# A nanobody against a GYD domain protein, one side chain at a time

The starting design is a 123-residue nanobody, modelled lying across a helix and a neighbouring loop of a GYD domain-containing protein from Actinomycetes. Every structure here is predicted, and every outcome is computed from those structures rather than measured.

Target sequence: MKWSVSIVAEGDREVSHEEVLALADAVAGSGGIASGIGSMHYGAQVVVEADDRSSAVRLGTETFVGAVREAGLPAWPITTTEAISEDDDLA

Starting nanobody: EVQLLESGGGEVQPGGSLRLSCAASGFISNILLMSWYRQAPGKQREWVSTIDSRGRIQYAESVKGRFTISRDNAKNTLYLQMSSLRAEDTAVYYCATAILYLDDDDDEVYNYWGQGTLVTVKP

Backbone model:
């Protein structure tokens, strides 16, 4: 079952265009998108395969953390996590 | 629920070394990130270093090559070995952790912070 997992991290400065592009590149392989240009936060939405919501959130947050590291972004505190499955969309 | 306690701060001469510790206690679930931050007087808090659940490590450019983050999973303790200390490293150092709690309708990441330990680099 596929899940769309959205994660946001918040920090103490504005995130640059280049930083969000780097995060977008890092999550592209996971079918993901990135956001946060000009904001005090950055975020990504990634697609993961999981049997339930808890597994999806865990896998999505691990994917996000890895992507943040690959993008060279500071590892700010994660403030939002959400997961939506394709079964929830079909129901 | 989770308490973080930093220790190991103090005064040190330029070029000196200190080792900071952060002991975690309480009900601890899936640790995603363990981090060090610092705040110098009159400045915004800044990120220093992070180690994630898979042991992957990041450093801020200003400390790369001088600081080493590590953890002891059995003790739930985070460390920061600081070397080649400079006056600009003078700050209150904070431990922070991001923990995932799995619940039926509240699977969320919570961020916990310690009270801080002061590091002063003196001439």
């Amino acid at each position: 079952m596929k899940w769309s997992v959205s994660i946001v991290a918040e920090g103490d400065r504005e995130v640059s265009h280049e930083e969000v592009l780097a995060l977008a590149d890092a999550v592209a392989g996971s079918g993901g998108i990135a956001s946060g240009i000009g904001s005090m936060h950055y975020g990504a939405q990634v697609v993961v395969e999981a049997d339930d919501r808890s597994s999806a959130v865990r896998l999505g947050t691990e994917t996000f953390v890895g992507a943040v590291r690959e993008a060279g972004l500071p590892a700010w505190p994660i403030t939002t996590t959400e997961a939506i499955s394709e079964d929830d969309d079909l129901a | 629920e989770v308490q973080l306690l930093e220790s190991g701060g103090g005064e040190v001469q330029p070029g000196g070394s200190l080792r900071l510790s952060c002991a975690a206690s309480g009900f601890i679930s899936n640790i995603l990130l363990m981090s060090w931050y610092r705040q110098a007087p009159g400045k915004q808090r800044e990120w220093v270093s992070t180690i994630d659940s898979r042991g992957r490590i990041q450093y801020a450019e200003s400390v790369k090559g001088r600081f080493t983050i590590s953890r002891d999973n059995a003790k739930n303790t985070l460390y920061l070995q600081m070397s080649s200390l400079r006056a600009e490293d003078t700050a209150v150092y904070y431990c922070a952790t991001a923990i995932l709690y799995l619940d039926d309708d509240d699977d969320e990441v919570y961020n916990y912070w310690g009270q801080g330990t002061l590091v002063t680099v003196k001439p």

Residues are numbered sequentially along each chain, not by an antibody scheme. The nanobody's third binding loop, CDR3, covers the start of the target helix around Arg53 and Ser54 and reaches across to Ile78. CDR1 meets the middle of the helix at Thr61 and Val65, and CDR2 meets its far end at Arg69. The nanobody's framework residues Tyr37, Trp47 and Trp113 lie against the target loop carrying Pro74, Ala75 and Pro77.

## CDR2 and CDR3 at opposite ends of the site

Trial 1 makes the CDR2 substitution Gln58Asp, and predicted affinity falls. The glutamine rests against target Arg69 and hydrogen-bonds to the backbone of Leu73. The variant has no reliable placement, but aspartate is shorter and lacks the amide donor, so it probably cannot keep that bond.

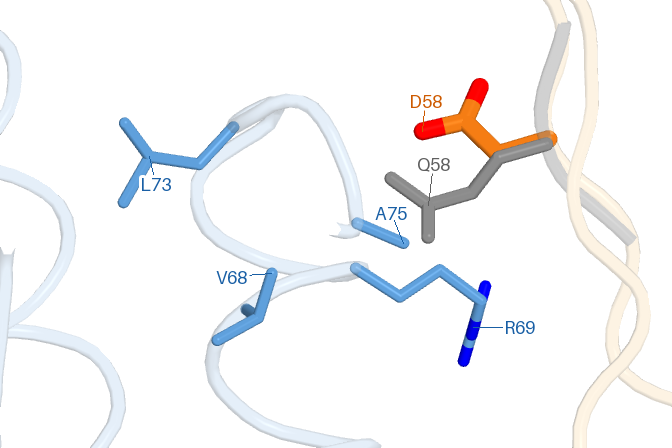
Gln58Asp laid onto the earlier pose, with the old side chain gray, the new one orange, and target Val68, Arg69, Leu73 and Ala75 blue. Dashes in these pictures mark polar contacts in a single prediction; a bond that most other predictions lack is treated as absent in the text.

In trial 2, Arg56Tyr lowers predicted affinity. Binder Arg56 leans on target Arg69, bringing two positive charges together. Tyrosine removes that repulsion, yet the model cannot place the variant with confidence. A neutral but bulky side chain is apparently no remedy.

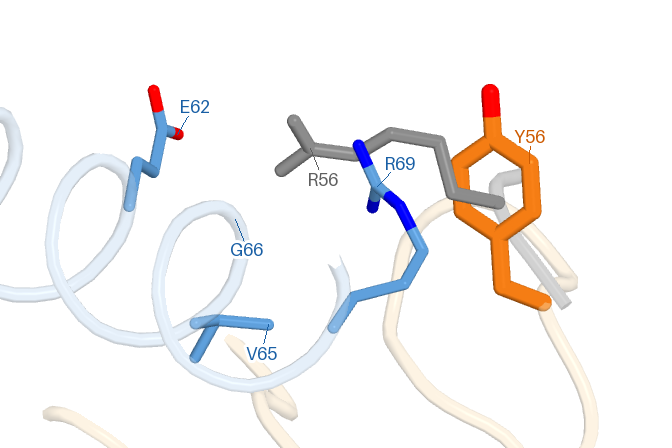
Arg56Tyr beside target Glu62, Val65 and Arg69.

Trial 3 puts Leu102Glu into CDR3, and predicted affinity is lower. Leucine sits against target Ser54, while the glutamate variant has no dependable pose. The cost may come from putting a charge where a nonpolar side chain covered the helix.

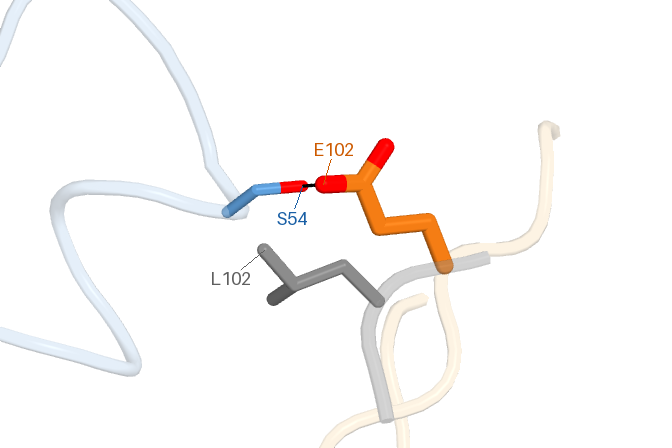
Leu102Glu beside target Ser54.

With Asn111Val in trial 4, predicted affinity falls. The asparagine touches target Pro77 and hydrogen-bonds to the backbone of Ile78. Valine's side chain cannot form that bond, which may be why the docking becomes uncertain.

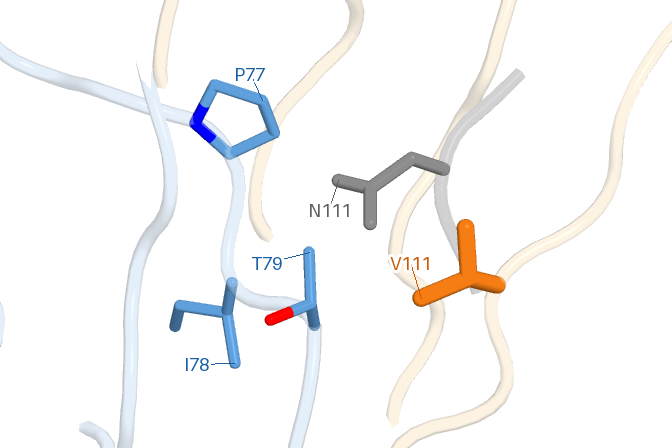
Asn111Val near target Pro77, Ile78 and Thr79.

Trial 5, Gln58Tyr, gives lower predicted affinity. No convincing complex emerges. Tyrosine can donate a hydrogen bond, but its rigid ring is unlikely to present one to target Leu73 as glutamine does.

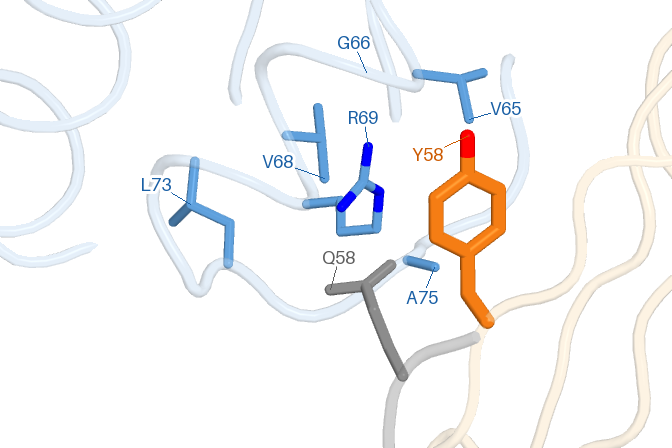
Gln58Tyr among target Val65, Arg69, Leu73 and Ala75.

Trial 6 combines Asp52Leu/Asp107Gly, and predicted affinity falls. In the starting design, Asp52 touches target Val65, while Asp107 forms a salt bridge with target Arg53, hydrogen-bonds to Ser54 and contacts Val57. The variant's pose is unresolved, and this trial cannot divide the loss between the substitutions.

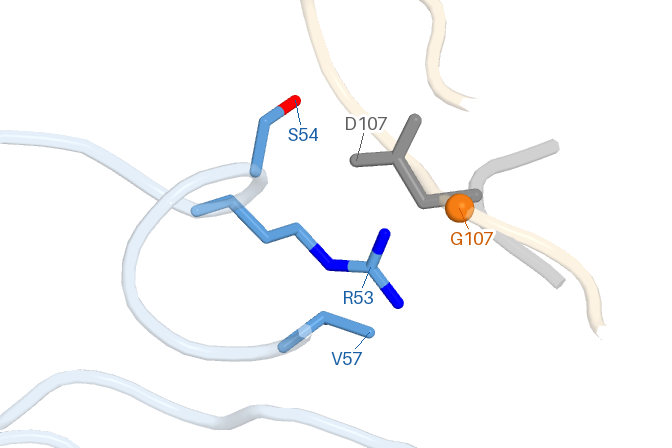
Asp107Gly laid onto the earlier pose, with target Arg53, Ser54 and Val57.

Ser53Thr/Leu100Glu, in trial 7, lowers predicted affinity. Binder Ser53 has no consistent contact, whereas Leu100 lies against target Val57 and Arg58. Losing that nonpolar packing is a plausible cause, though a paired change without a trustworthy pose cannot establish it. The starting design remains the current lead.

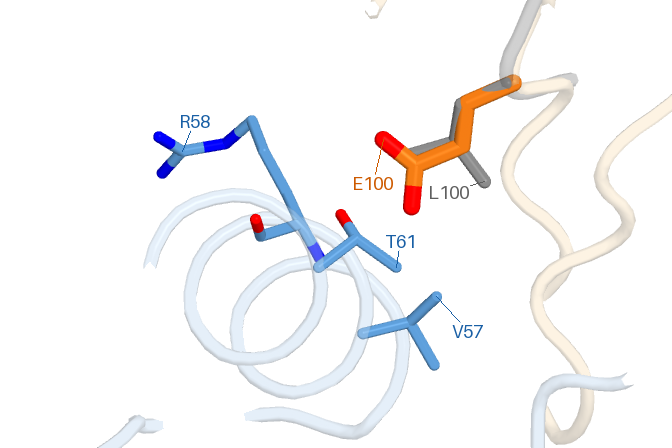
Leu100Glu laid onto the earlier pose, with target Val57, Arg58 and Thr61.

## The loop tips along the helix

Trial 8 makes Arg56Gly, and predicted affinity rises sharply. Where arginine pressed against target Arg69, glycine only grazes it, and binder Asp52 now forms a salt bridge with Arg69. Binder Leu33 also gains contact with target Ala75, and Leu102 with target Arg58.

Tyrosine removed the same charge without benefit, so the gain probably also depends on freeing space or on glycine's flexible backbone. This variant becomes the current lead.

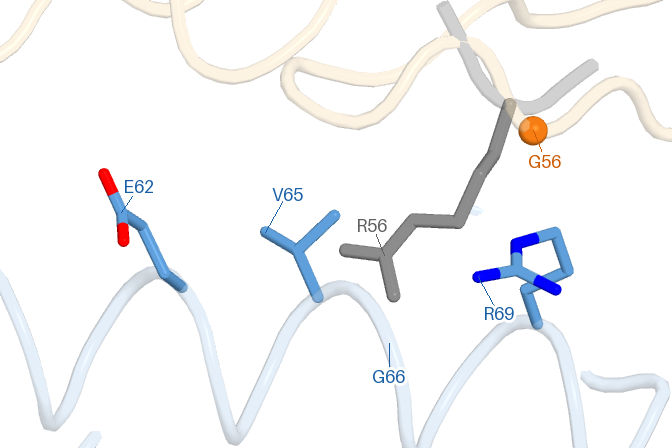
Arg56Gly beside target Glu62, Val65 and Arg69.

Trial 9 adds Arg54Pro/Asp104Gly, and predicted affinity is higher. Binder Arg54 only brushed target Glu62, whereas proline settles against the nonpolar Val65 and may stiffen CDR2. Asp104 had no stable contact, and its replacement lightly touches target Ser54. Either substitution could be responsible, and both pass into the current lead.

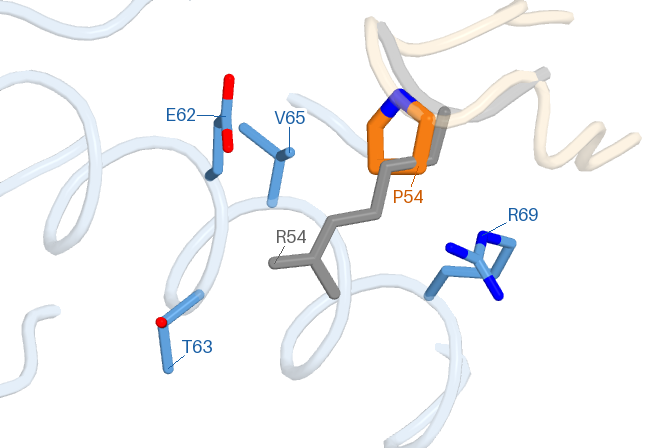
Arg54Pro with target Glu62, Thr63, Val65 and Arg69.

## The end of the helix and the proline-rich loop

In trial 10, Gln58Glu makes predicted affinity fall steeply. Glutamate still lies against target Arg69, but the hydrogen bond to Leu73 is gone. Binder Leu33, Pro54 and Leu102 also lose their respective contacts with target Ala75, Val65 and Val57. Glutamate has nearly the shape of glutamine, so the comparison suggests that the amide's hydrogen bond is worth more than an opposite charge beside Arg69.

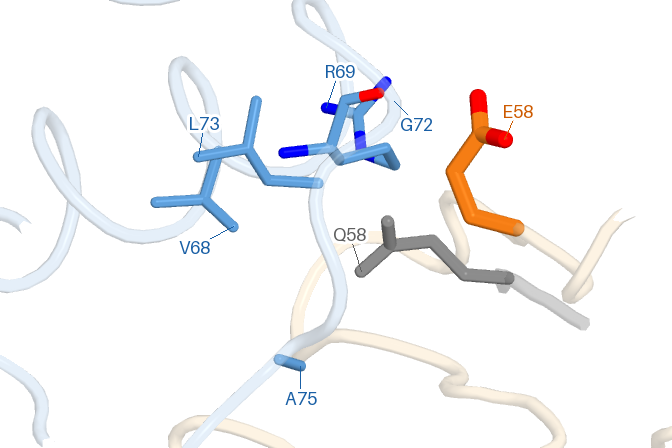
Gln58Glu with target Arg69, Gly72, Leu73 and Ala75.

Trial 11 tests Asn111Tyr, and predicted affinity is much lower. The model finds no settled arrangement for the complex. Like valine, tyrosine gives up the compact amide that reaches the backbone of target Ile78, and added nonpolar surface seems unable to compensate.

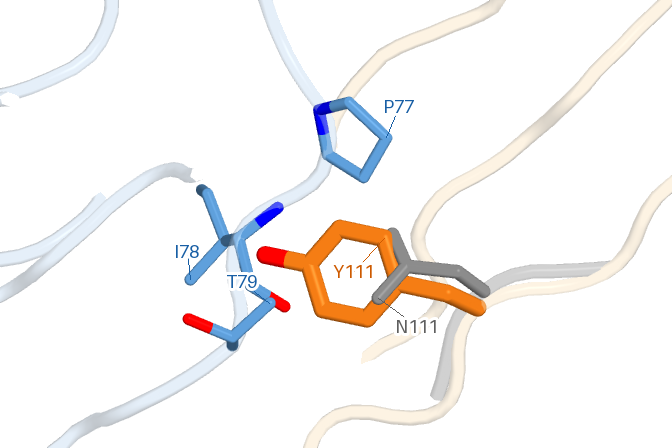
Asn111Tyr laid onto the earlier pose, with target Pro77, Ile78 and Thr79.

With Thr50Trp in trial 12, predicted affinity falls a long way. The small threonine fits against target Ala75, and the tryptophan variant cannot be reliably positioned. The likely reading is that the two surfaces sit too close here for a double ring.

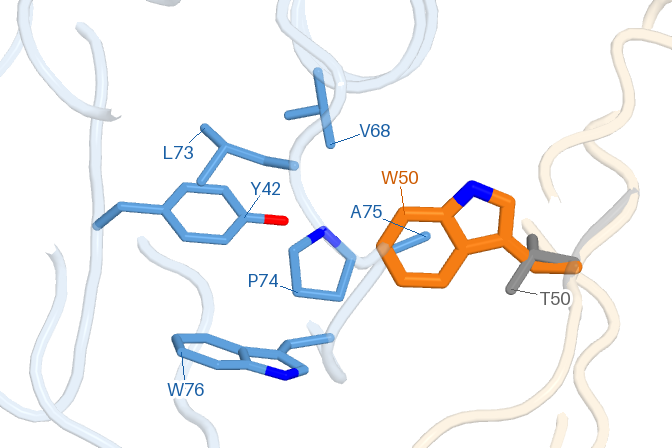
Thr50Trp laid onto the earlier pose, with target Tyr42, Pro74, Ala75 and Trp76.

Trial 13 applies Gln58Tyr to the current lead, and predicted affinity is far lower. The pose is again uncertain. Gains elsewhere in the nanobody do not appear to make glutamine's bond to target Leu73 dispensable.

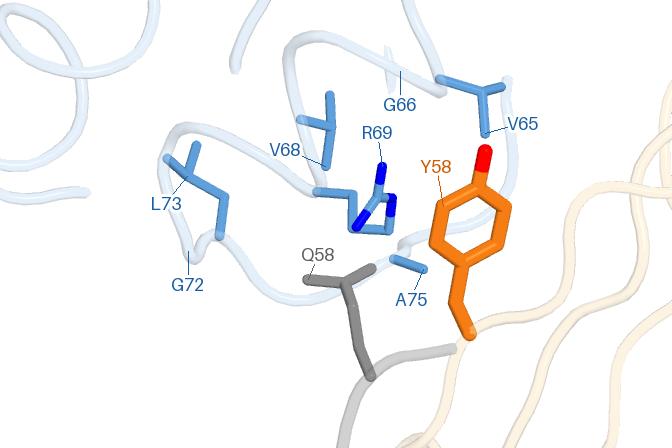
Gln58Tyr with target Val68, Arg69, Gly72 and Leu73.

Trial 14 pairs Ser35Ile/Asp52His, and predicted affinity falls heavily. Binder Ser35 just reaches target Ala75, while Asp52 contacts Val65 and pairs its charge with Arg69. Histidine would give up that salt bridge and isoleucine could crowd the loop, but the variant has no credible pose and the two effects cannot be separated. The current lead is still the design from trial 9.

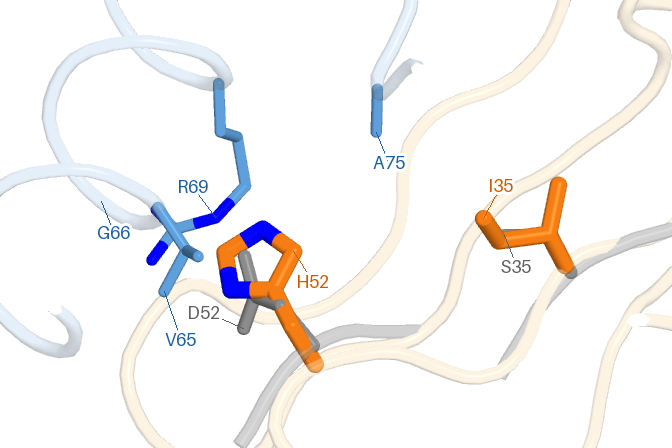
Ser35Ile/Asp52His laid onto the earlier pose, with target Val65, Arg69 and Ala75.

## CDR3 between helix and strand

Trial 15 makes Asp107Gly alone, and predicted affinity rises. The aspartate's salt bridge to target Arg53 and hydrogen bond to Ser54 disappear, leaving glycine in faint contact with Arg53, Val57 and Thr81. Binder Leu100 and Leu102 also lose their packing against Val57. In return, Val109 gains contact with target Thr81, and Asp52 rests against target Arg69.

The contacts alone do not explain the gain, though glycine may let CDR3 settle more comfortably. The result casts suspicion on Asp52Leu in trial 6, although that trial had a different background. Asp107Gly joins the current lead.

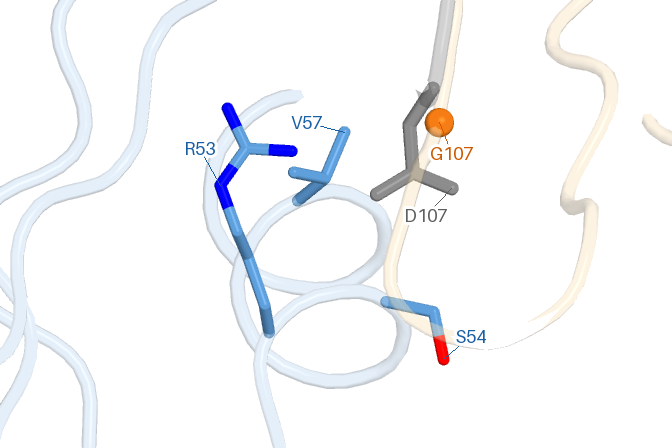
Asp107Gly beside target Arg53, Ser54 and Val57.

In trial 16, Val109Gly gives much lower predicted affinity. Valine nestles against target Ile78 and Thr81, and without it the model cannot settle on a binding mode. Glycine probably removes a hydrophobic anchor and may loosen the loop as well.

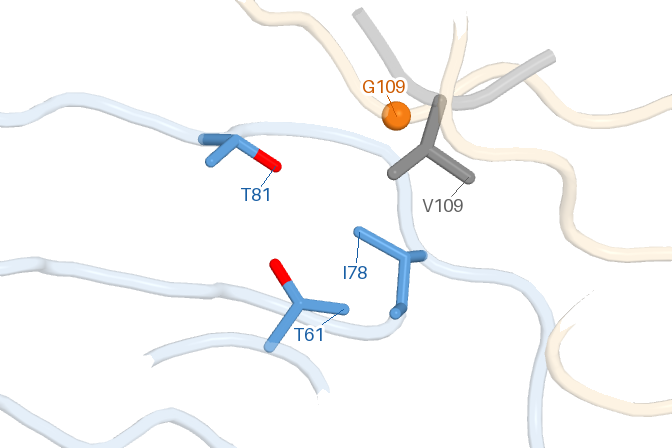
Val109Gly with target Thr61, Ile78 and Thr81.

Trial 17, Asp106Glu, leaves predicted affinity essentially unchanged. In the current lead, Asp106 forms a salt bridge with target Arg53, whereas the longer glutamate merely skims Ser54. That bridge therefore seems to contribute little, as is common for charge pairs exposed to water. Asp106 stays.

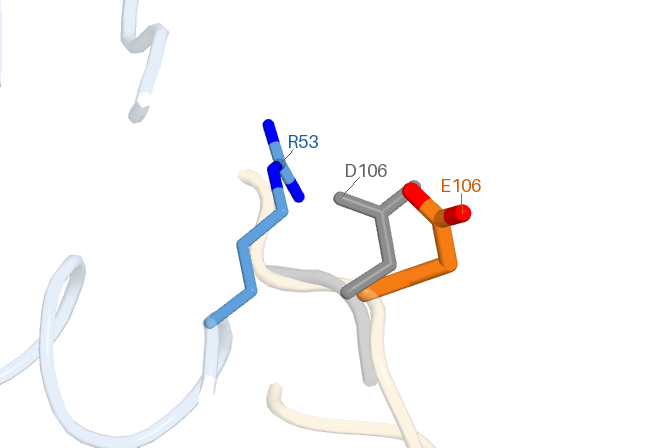
Asp106Glu beside target Arg53.

Gly107Leu is the substitution in trial 18, and predicted affinity falls sharply. Leucine makes fuller contact than glycine, lying against target Ser54, Val57 and Arg58. However, binder Leu102 loses Ser54 and Arg58, and Leu33 loses target Ala75. The new side chain appears to take its neighbour's place on the helix, consistent with glycine also outranking aspartate here.

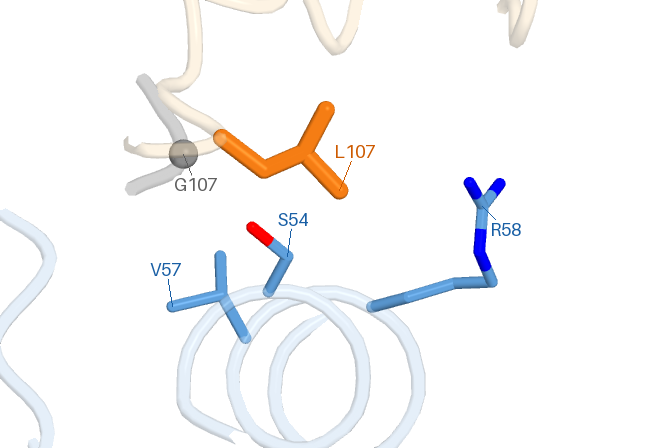
Gly107Leu with target Ser54, Val57 and Arg58.

Trial 19 combines Leu100Glu/Asp106Gln, and predicted affinity is lower. The nanobody adopts a different pose. Where Leu100 rested on target Arg58, Glu100 forms a salt bridge with Arg53, touches Val57 and hydrogen-bonds to Thr81. Gln106 gives up the aspartate's bridge and only brushes target Arg53, Thr80 and Thr81. The new polar contacts apparently do not repay the rearrangement, though neither substitution can be blamed alone.

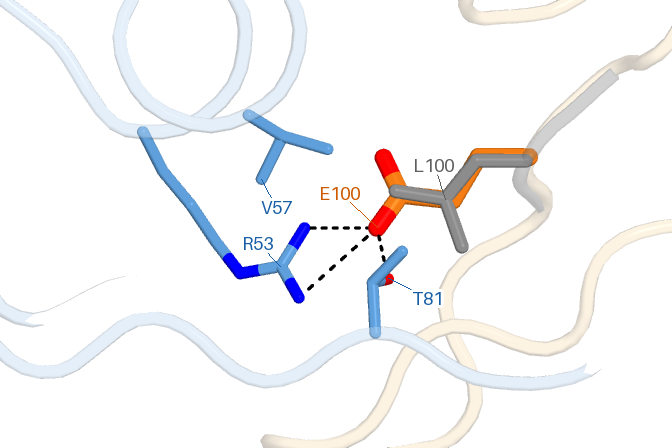
Leu100Glu with target Arg53, Val57 and Thr81, the old binder laid onto the new pose.

## The whole interface

The best design overall comes from trial 15 and carries Arg54Pro/Arg56Gly/Asp104Gly/Asp107Gly. Its predicted affinity is far higher than that of the starting design, and its interface is modelled with confidence.

Final nanobody: EVQLLESGGGEVQPGGSLRLSCAASGFISNILLMSWYRQAPGKQREWVSTIDSPGGIQYAESVKGRFTISRDNAKNTLYLQMSSLRAEDTAVYYCATAILYLDGDDGEVYNYWGQGTLVTVKP

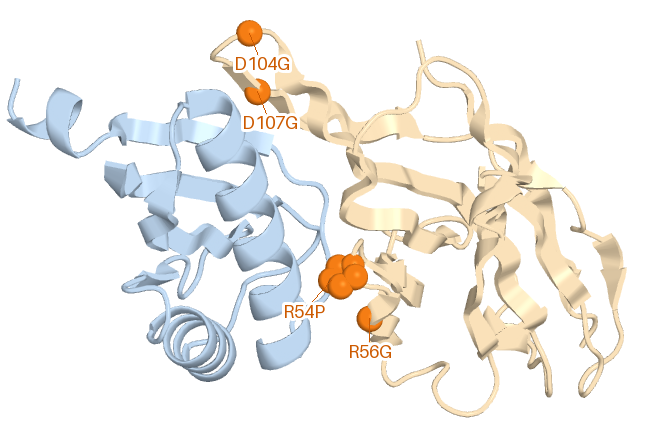
The final complex, with the target pale blue, the binder pale orange and the side chains that differ from the start as orange spheres.

The predictions favor a binder that holds the target's loop backbone with two amides, Gln58 at target Leu73 and Asn111 at target Ile78. Every replacement tried at either position lowers predicted affinity. Nearby, they favor a small Thr50 against target Ala75 and a nonpolar Val109 against Ile78 and Thr81. The framework aromatics cover the loop's prolines, though no trial tests them.

Along the helix, the favored design offers leucines at binder positions 32, 33, 100 and 102, and an acidic Asp52 for target Arg69. Glycine is preferred at positions 56 and 107, apparently because it leaves room for neighbouring side chains. The changes to avoid are bulk at binder positions 50, 56 and 107, a positive charge facing target Arg69, and probably acids in place of the CDR3 leucines. On this surface, a side chain that gains contacts of its own can still lower predicted affinity if it disturbs the others.